# Shaping a minibinder against an archaeal dihydroneopterin aldolase

The surface that this binder came to cover centred on a stretch where the target's chain leaves one helix, crosses a short strand and enters another helix, with a tyrosine-bearing loop alongside. It offered a mix of aromatic rings, small polar side chains and exposed backbone.

The target was an archaeal dihydroneopterin aldolase: MEFSKGELNNREKVAFELGIKLGAIFHQFIGTPVSEKTKDSLENSIEESIKNQPYVEDVEIKIDLEEEEEYTSLSPQEIDSRVIIEVEDKRGIGRLKYTDNYPLMWIDRIKEKNNS

The starting design was a 92-residue minibinder: NKTKKQIKKILGHLRKFLDAKLELFLKYGAKRKDVDVDVFMPSKTTAKIVIDRLKLEFPDVSEELWKYIKKQFKKMMKELKKLLKKIKKLFQ

Predicted complex (target, then binder):
Amino acid sequence: MEFSKGELNNREKVAFELGIKLGAIFHQFIGTPVSEKTKDSLENSIEESIKNQPYVEDVEIKIDLEEEEEYTSLSPQEIDSRVIIEVEDKRGIGRLKYTDNYPLMWIDRIKEKNNS
Amino acid sequence: NKTKKQIKKILGHLRKFLDAKLELFLKYGAKRKDVDVDVFMPSKTTAKIVIDRLKLEFPDVSEELWKYIKKQFKKMMKELKKLLKKIKKLFQ
Repeated sequence: MEFSKGELNNREKVAFELGIKLGAIFHQFIGTPVSEKTKDSLENSIEESIKNQPYVEDVEIKIDLEEEEEYTSLSPQEIDSRVIIEVEDKRGIGRLKYTDNYPLMWIDRIKEKNNS
Repeated sequence: NKTKKQIKKILGHLRKFLDAKLELFLKYGAKRKDVDVDVFMPSKTTAKIVIDRLKLEFPDVSEELWKYIKKQFKKMMKELKKLLKKIKKLFQ
């Protein structure tokens, strides 16, 4: 059999890509200088950076700063992320959000790609 | 003067950014033999985004001075990588 039993199916590929992208958002952008004035621009910059990567259909970043001070460093509690990955016929949605004192990453669901 | 004060503040923000990477490494990476230190190092894209954010906040700083700042940032990132590797060895 030429196709491999060890070859990842599209659901497995989506799950792997979600893990990579959620991890990238967290590890790359925590600590980034940000203020209330600049947070919307930072959200857009992160979204575009991740959207340019393979398989990324959409990224939504929401930053809610705890401090009103003019300039601070982005902390794990302040970022909420939603990433949508598509690989061929599969589509997955993943989240990064600080939950129960931990920057939790999870897969909401992986389903058939909606054809439009 | 104003320019020197701005440069010090910018470098301070870059230091705090890299300190956050060190903190993440200490919490989530130092004891994990299966996690490369490079996971915690800023990518080229991330570094550019950080600089671009600071440029928005400090619009009066000349591009010549931004070249200096970027050079200093690269040096700071190299030192961070060396530090992460040293810490990793302590946990092997």

All structures and outcomes here were computed from models of the interface, not measured. Each step made a few substitutions in the running best and was compared with it. At first that was the starting design, which had no reliably predicted position on the target.

## The binder's first two helices and their connecting loop

The first step combined Lys21His, Phe40Leu, Thr45Asn and Glu57Asp, and the modelled interaction got weaker. Neither this variant nor the starting design settled into a dependable pose, so no contacts could explain the difference.

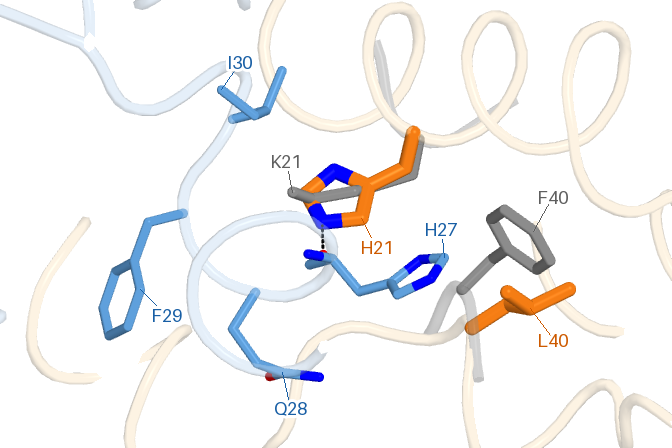
Lys21His and Phe40Leu near target His27 to Ile30, with old side chains in gray, new ones in orange and target residues in blue. Each close-up shows one of several predicted models, with close polar atoms joined by dashes; the text goes by what most predictions agree on, which may be fewer bonds.

With His13Arg, Lys21Leu, Phe40Tyr and Leu54Ile, the predicted interaction also weakened. These substitutions moved a positive charge along the first helix, but the binder's placement stayed uncertain.

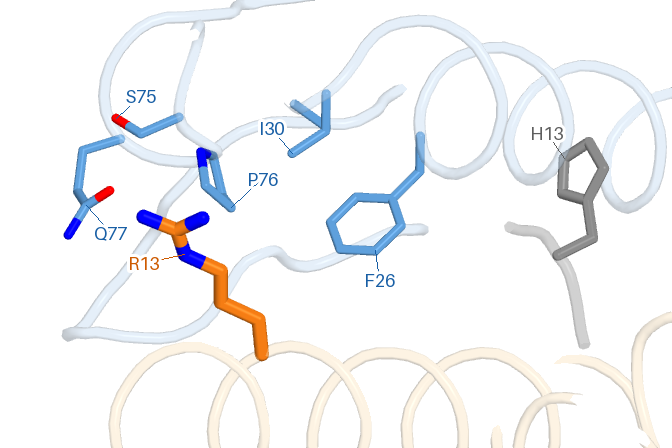
His13Arg near target Phe26, Ile30 and Ser75 to Gln77, with the old binder laid onto the new pose.

Lys21His and Thr45Glu, tried as a pair, gave a weaker modelled interaction. The binder became less positively charged, and again there was no trustworthy interface to inspect.

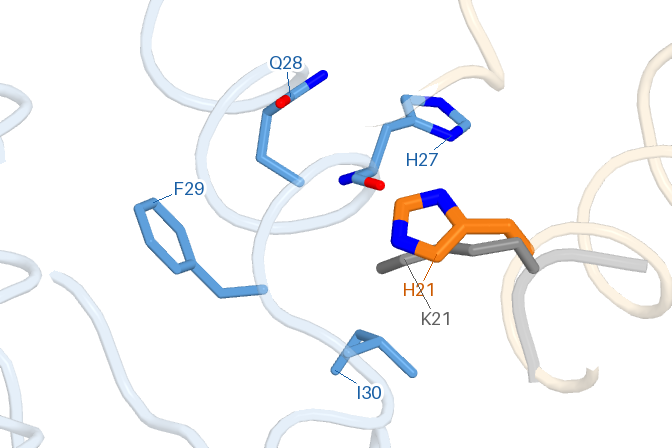
Lys21His beside target His27, Gln28, Phe29 and Ile30.

Next came Lys9Leu, Ser43Lys and Leu54Arg, which weakened the computed interaction. Trading greasy and charged side chains in this way left the binder without a clear site.

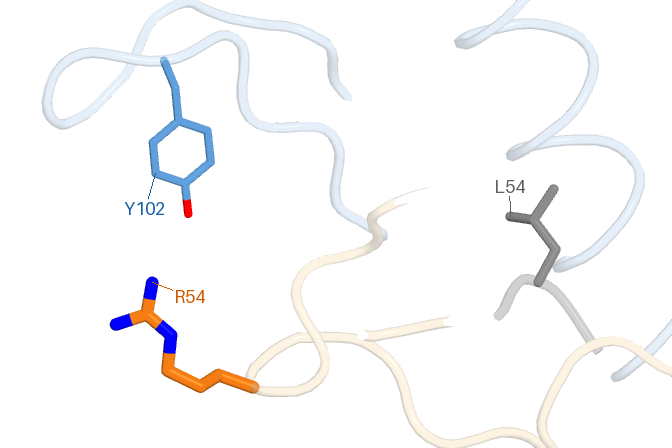
Leu54Arg near target Tyr102, with the old binder superposed on the new pose.

Lys21Arg, Pro42Ile and Val50Ile likewise made the modelled interaction weaker. Removing a proline can loosen a loop, though with the pose unresolved the cause remained unknown.

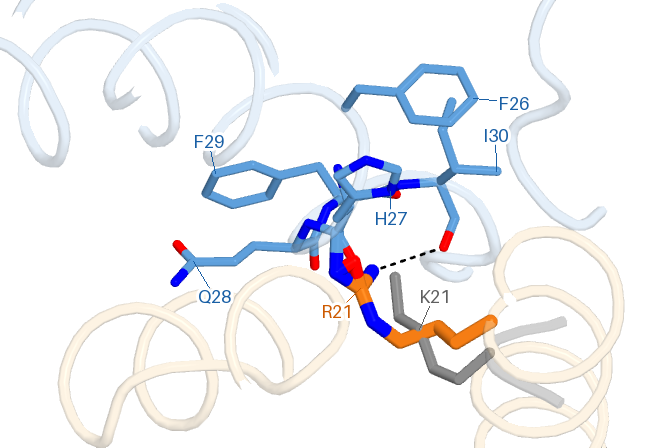
Lys21Arg beside target Phe26 to Ile30.

## The second helix and the target's Thr38

After Ala20Gln, Arg53Leu and Glu57Tyr, the modelled interaction was essentially unchanged. Removing these charges from the second helix did not establish a pose, and the starting design remained the running best.

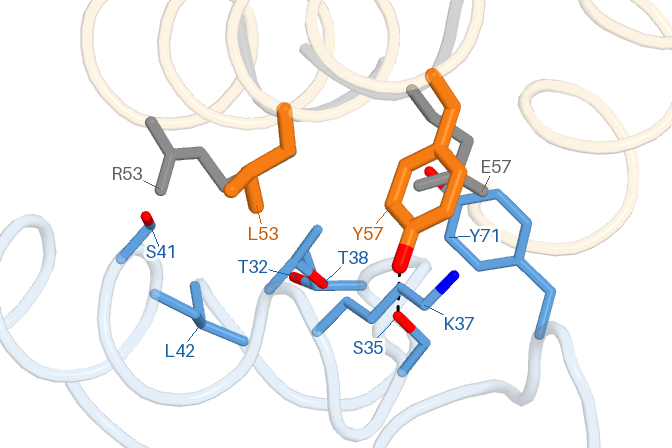
Arg53Leu and Glu57Tyr near target Thr32, Ser35, Thr38, Leu42 and Tyr71.

Lys9Gln, Arg53Gln and Leu56Lys made the modelled interaction much stronger, and all three were carried forward. The binder now had a well-defined position. Its Gln53 hydrogen-bonded to the target's Thr38 and to the backbone of Pro33, while resting against Leu42. Lys56 lay against target Thr38 and Ser41, and Gln9 had no consistent partner.

A glutamine amide can both donate and accept hydrogen bonds, which plausibly suited this spot better than a long, charged arginine or the purely nonpolar leucine tried earlier. Because the substitutions arrived together, however, none could be credited alone.

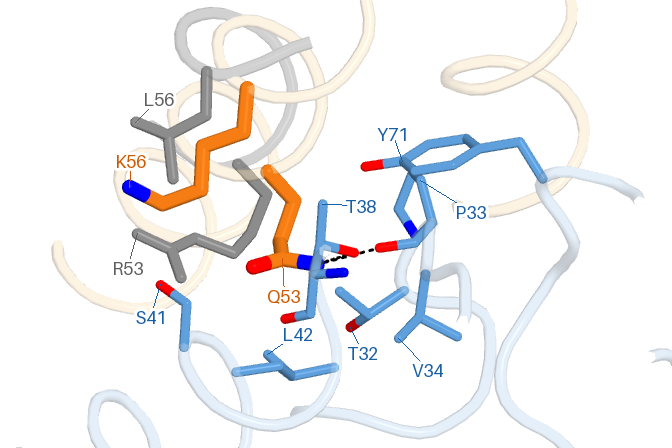
Arg53Gln and Leu56Lys among target Pro33, Thr38, Ser41, Leu42 and Tyr71.

## The target's strand and its neighbors

Phe17Gln, Lys21Asp and Glu57Lys left the predicted interaction far weaker, and the defined pose disappeared. In the running best, binder Phe17 had covered target Gly31 and Thr32, and Lys21 had hydrogen-bonded to the backbone of His27, Gln28 and Ile30. Glu57 had bonded to target Ser35 and leaned on Tyr71. Lysine can donate hydrogen bonds to backbone carbonyls whereas aspartate normally cannot, so that swap was one likely cause, along with the loss of the ring at 17.

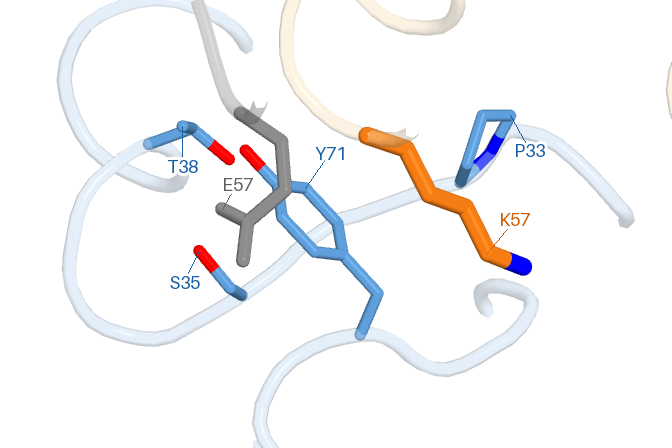
Glu57Lys near target Pro33, Ser35, Thr38 and Tyr71.

The modelled interaction grew stronger with Leu24Gly and Glu57Ile, and this variant became the running best. Binder position 57 gave up its hydrogen bond to Ser35, but the isoleucine nestled against target Pro33, Val34 and Tyr71, a largely nonpolar patch that probably suited it better.

Gly24 lost the leucine's contacts with target Phe26 and His27, while binder Tyr28 came to rest on His27. Binder Gln53 also switched its backbone partner from Pro33 to Thr38. Either substitution could have driven the gain.

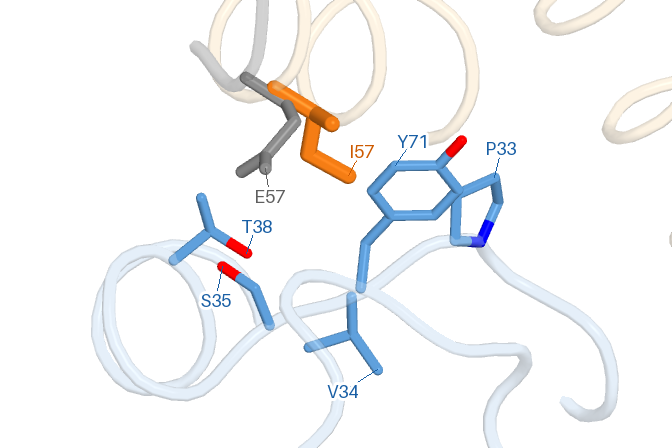
Glu57Ile against target Pro33, Val34, Ser35, Thr38 and Tyr71.

Lys16Ser, Phe17His, Leu54Val and Phe58Tyr weakened the modelled interaction sharply. Binder His17 still met target Gly31 but no longer covered Thr32, while positions 16, 54 and 58 kept their partners. Hydrogen bonds vanished elsewhere: from binder Gln9 to Tyr71, which had formed in the running best, from Lys21 to the Gln28 backbone, and from Gln53 to the Thr38 backbone. Smaller side chains at 17 and 54 may have let the binder shift.

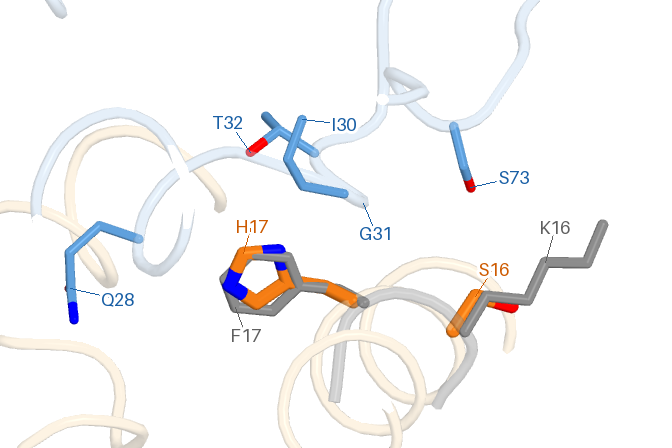
Phe17His and Lys16Ser near target Ile30, Gly31, Thr32 and Ser73.

A step with Phe17Trp, Met41Gln, Leu54Phe and Lys56Arg produced a weaker computed interaction, despite several new contacts. Binder Trp17 hydrogen-bonded to the backbone of target Ile30, Phe54 reached Tyr71 as well as Pro33, and His13 engaged the strand. Positions 41 and 56 behaved as before. Yet Trp17 left Thr32, binder Ser43 lost its bond to Gln28, and Gln53 lost its bond to the Thr38 backbone. The bigger rings seemed to add contacts at the expense of the existing fit.

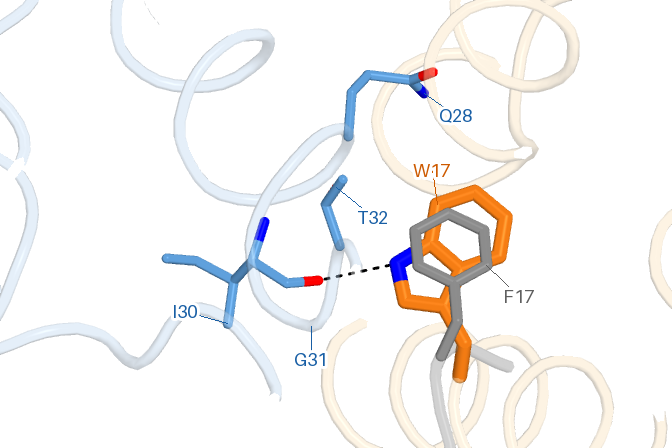
Phe17Trp beside target Gln28, Ile30, Gly31 and Thr32.

With Ile49Tyr, Leu54Glu and Phe58His, the modelled interaction became much weaker and the binder's position could no longer be trusted. Ile49 had sat against target Phe29 and Ser45, Leu54 against Pro33, and Phe58 against Tyr71. All became more polar at once, and burying a carboxylate beside the proline would probably have been especially costly.

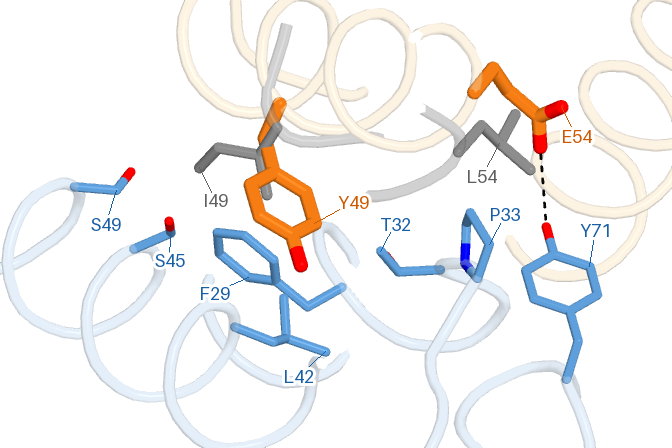
Ile49Tyr and Leu54Glu near target Phe29, Pro33, Ser45 and Tyr71.

Phe17Met, Phe40Tyr and Ile57Phe brought a large drop in the predicted interaction. Binder Phe57 kept the isoleucine's partners and spread onto target Ser35 and Thr38, and Tyr40 stayed against His27. Met17, however, missed Thr32. The bonds from binder Gln9 to Tyr71 and from Gln53 to the Thr38 backbone disappeared, as did Tyr28's contact with His27. The ring at 57 may have crowded its neighbors, or the flexible methionine may have covered the strand poorly.

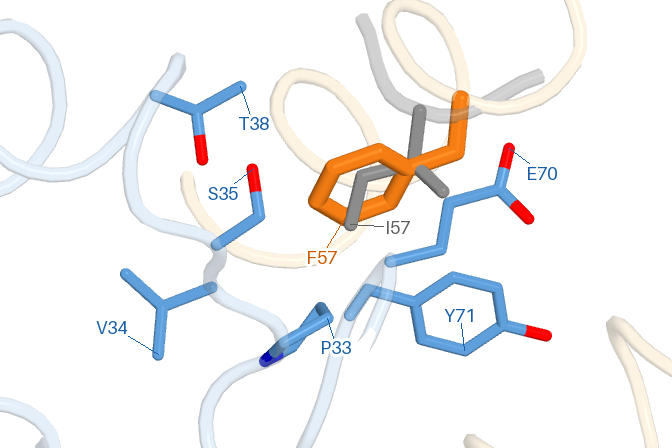
Ile57Phe among target Pro33, Val34, Ser35, Thr38 and Tyr71.

Under Gln9Lys, Thr45Ser and Gln53His, the modelled interaction was again far weaker. Binder Lys9 preserved the bond to target Tyr71, and Ser45, like the threonine, only grazed Ser49. His53 still bonded to Thr38, but its backbone partner reverted to Pro33. Meanwhile binder Phe17 and Val50 lifted off Thr32, and Lys56 left Thr38. A rigid ring at 53 may have propped the surfaces apart where glutamine could bend to fit.

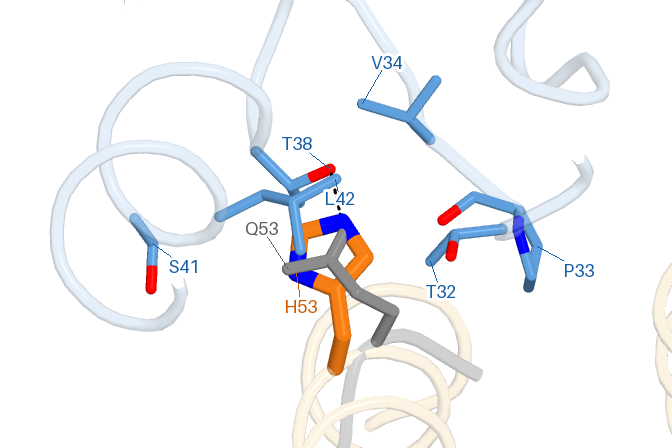
Gln53His near target Thr32, Pro33, Thr38 and Leu42.

## The helix end around the target's Gln28

Lys21Arg with Leu54Asn weakened the computed interaction considerably. Binder Arg21 kept the backbone bonds to target His27 and Ile30 but missed Gln28, and Asn54 put a polar amide against Pro33. Binder Phe17 and Val50 again lost Thr32, and Gln53 lost the Thr38 backbone. Keeping the positive charge at 21 did not preserve the fit, although the asparagine may equally have disturbed it.

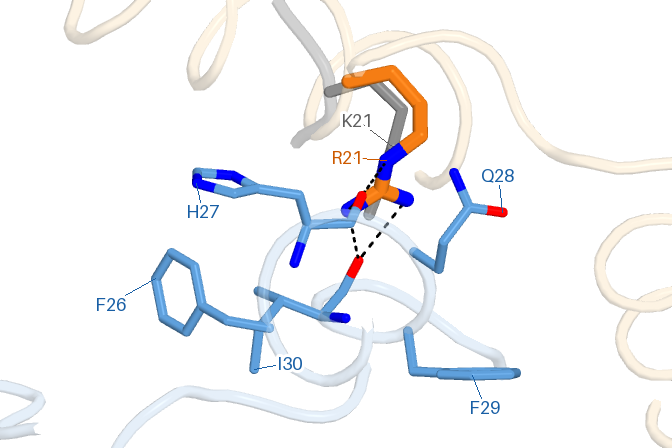
Lys21Arg facing target Phe26, His27, Gln28, Phe29 and Ile30.

His13Leu, Lys21His, Thr45Glu and Glu64Lys strengthened the modelled interaction, and all four entered the running best. Where binder His13 had touched only target Tyr71, Leu13 also reached Pro33, extending the nonpolar cover. His21 dropped the bond to Ile30 but kept those to the His27 and Gln28 backbone and settled against Gln28. The longer Glu45 reached target Ser49 and hydrogen-bonded to it. Lys64, in the third helix, stayed out of regular contact, as the glutamate had.

Lys21His and Thr45Glu together had weakened the starting design's predicted interaction. Their value may therefore have depended on an established pose, or the gain may have come from the other substitutions.

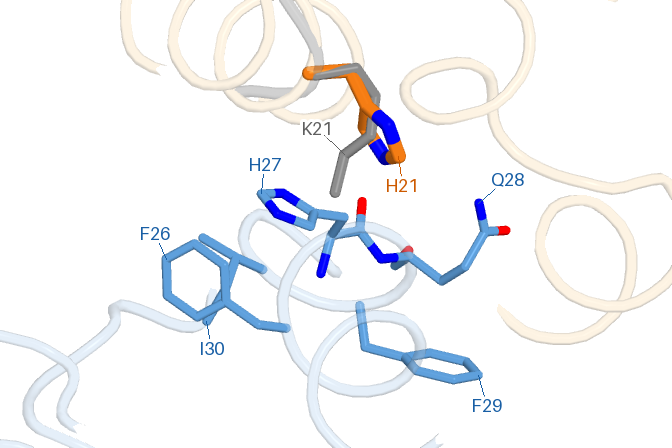
Lys21His beside target Phe26, His27, Gln28, Phe29 and Ile30.

The pair His21Thr and Thr46Glu made the modelled interaction much weaker. Binder Thr21 was apparently too short to reach the target's backbone. Glu46 still touched target Gln28, but lacked the threonine's hydrogen bond to it and its contact with Phe29. The losses spread: binder Met41 no longer bonded to Gln28, Ala20 left Ile30, and Phe17 left Thr32.

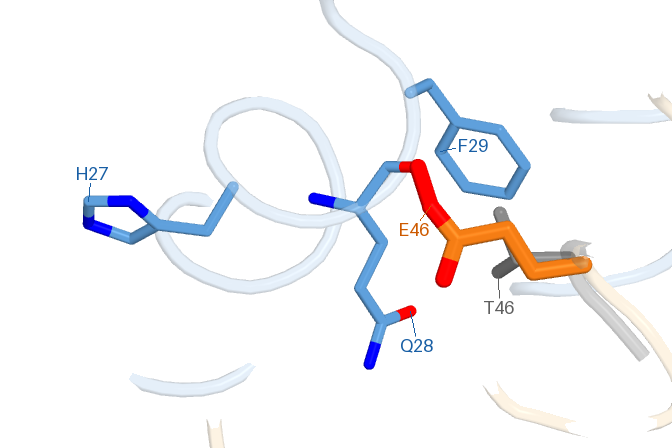
Thr46Glu near target His27, Gln28 and Phe29.

## The connecting loop and the flanks of the site

Phe40Tyr and Gln53Trp cut the predicted interaction severely, leaving no dependable pose. Binder Phe40 had only brushed target His27, whereas Gln53 had bonded to Thr38 and rested on Leu42. Tryptophan's bulk in that space was the likelier cause, though the tyrosine was never tested alone.

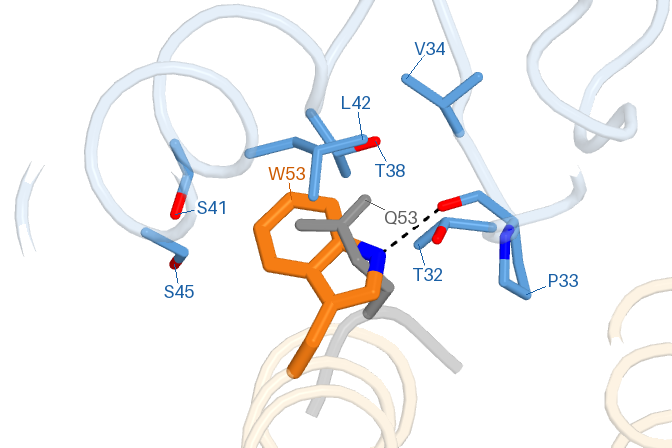
Gln53Trp near target Pro33, Thr38, Ser41, Leu42 and Ser45.

Leu13Met, Phe40Arg and Met41Gln gave a weaker modelled interaction. Binder Met13 added target Thr72 to the leucine's partners, and Arg40 lay more fully against His27. But position 41 lost its backbone hydrogen bond to Gln28, and binder Tyr28 moved from His27 to Phe26, Tyr102 and Pro103. Gln41 had kept that bond in an earlier step, so the loss probably reflected the combination.

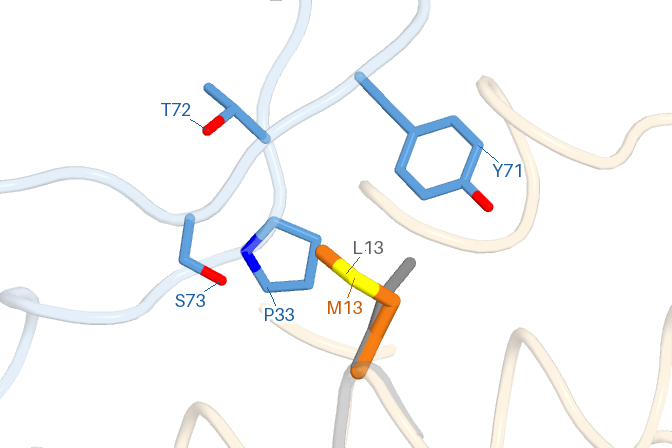
Leu13Met beside target Pro33, Tyr71, Thr72 and Ser73.

## The whole interface

The best design overall carried Lys9Gln, His13Leu, Lys21His, Leu24Gly, Thr45Glu, Arg53Gln, Leu56Lys, Glu57Ile and Glu64Lys. Its modelled interaction was far stronger than the starting design's, and its interface was predicted with confidence.

Its sequence was: NKTKKQIKQILGLLRKFLDAHLEGFLKYGAKRKDVDVDVFMPSKETAKIVIDQLKKIFPDVSEKLWKYIKKQFKKMMKELKKLLKKIKKLFQ

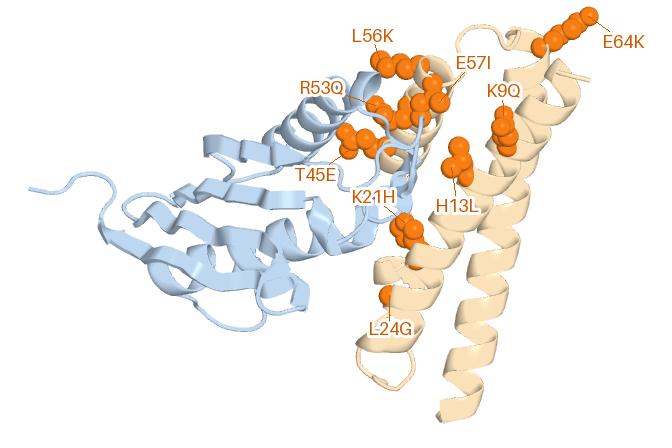
The final complex, with the target in pale blue, the binder in pale orange and the side chains that differ from the start as orange spheres.

The predictions favored a nonpolar cover over the target's strand and Tyr71. Binder Leu13, Val50, Leu54 and Ile57 surrounded Pro33, Phe58 met Tyr71, and Phe17 lay across Gly31 and Thr32. Nearby, Ile49 covered target Phe29. Every variant that replaced Phe17 or Leu54 fared worse, although always with other substitutions present.

Around that core, the models favored polar side chains of the right reach. Binder position 53 suited a slim glutamine bonding to target Thr38, with Lys56 alongside. Position 21 suited histidine or lysine, able to donate hydrogen bonds to the His27 and Gln28 backbone. Binder Ser43, Thr46 and the backbone of Met41 held target Gln28, while Gln9 bonded to Tyr71 and Glu45 to Ser49.

The computed outcomes argued against rings at binder position 53, short or acidic side chains at 21, and polar ones at 54. They also argued against adding bulk merely to touch more of the target, since such variants repeatedly lost the contacts with Gln28, Thr32 or Thr38 that the best design kept.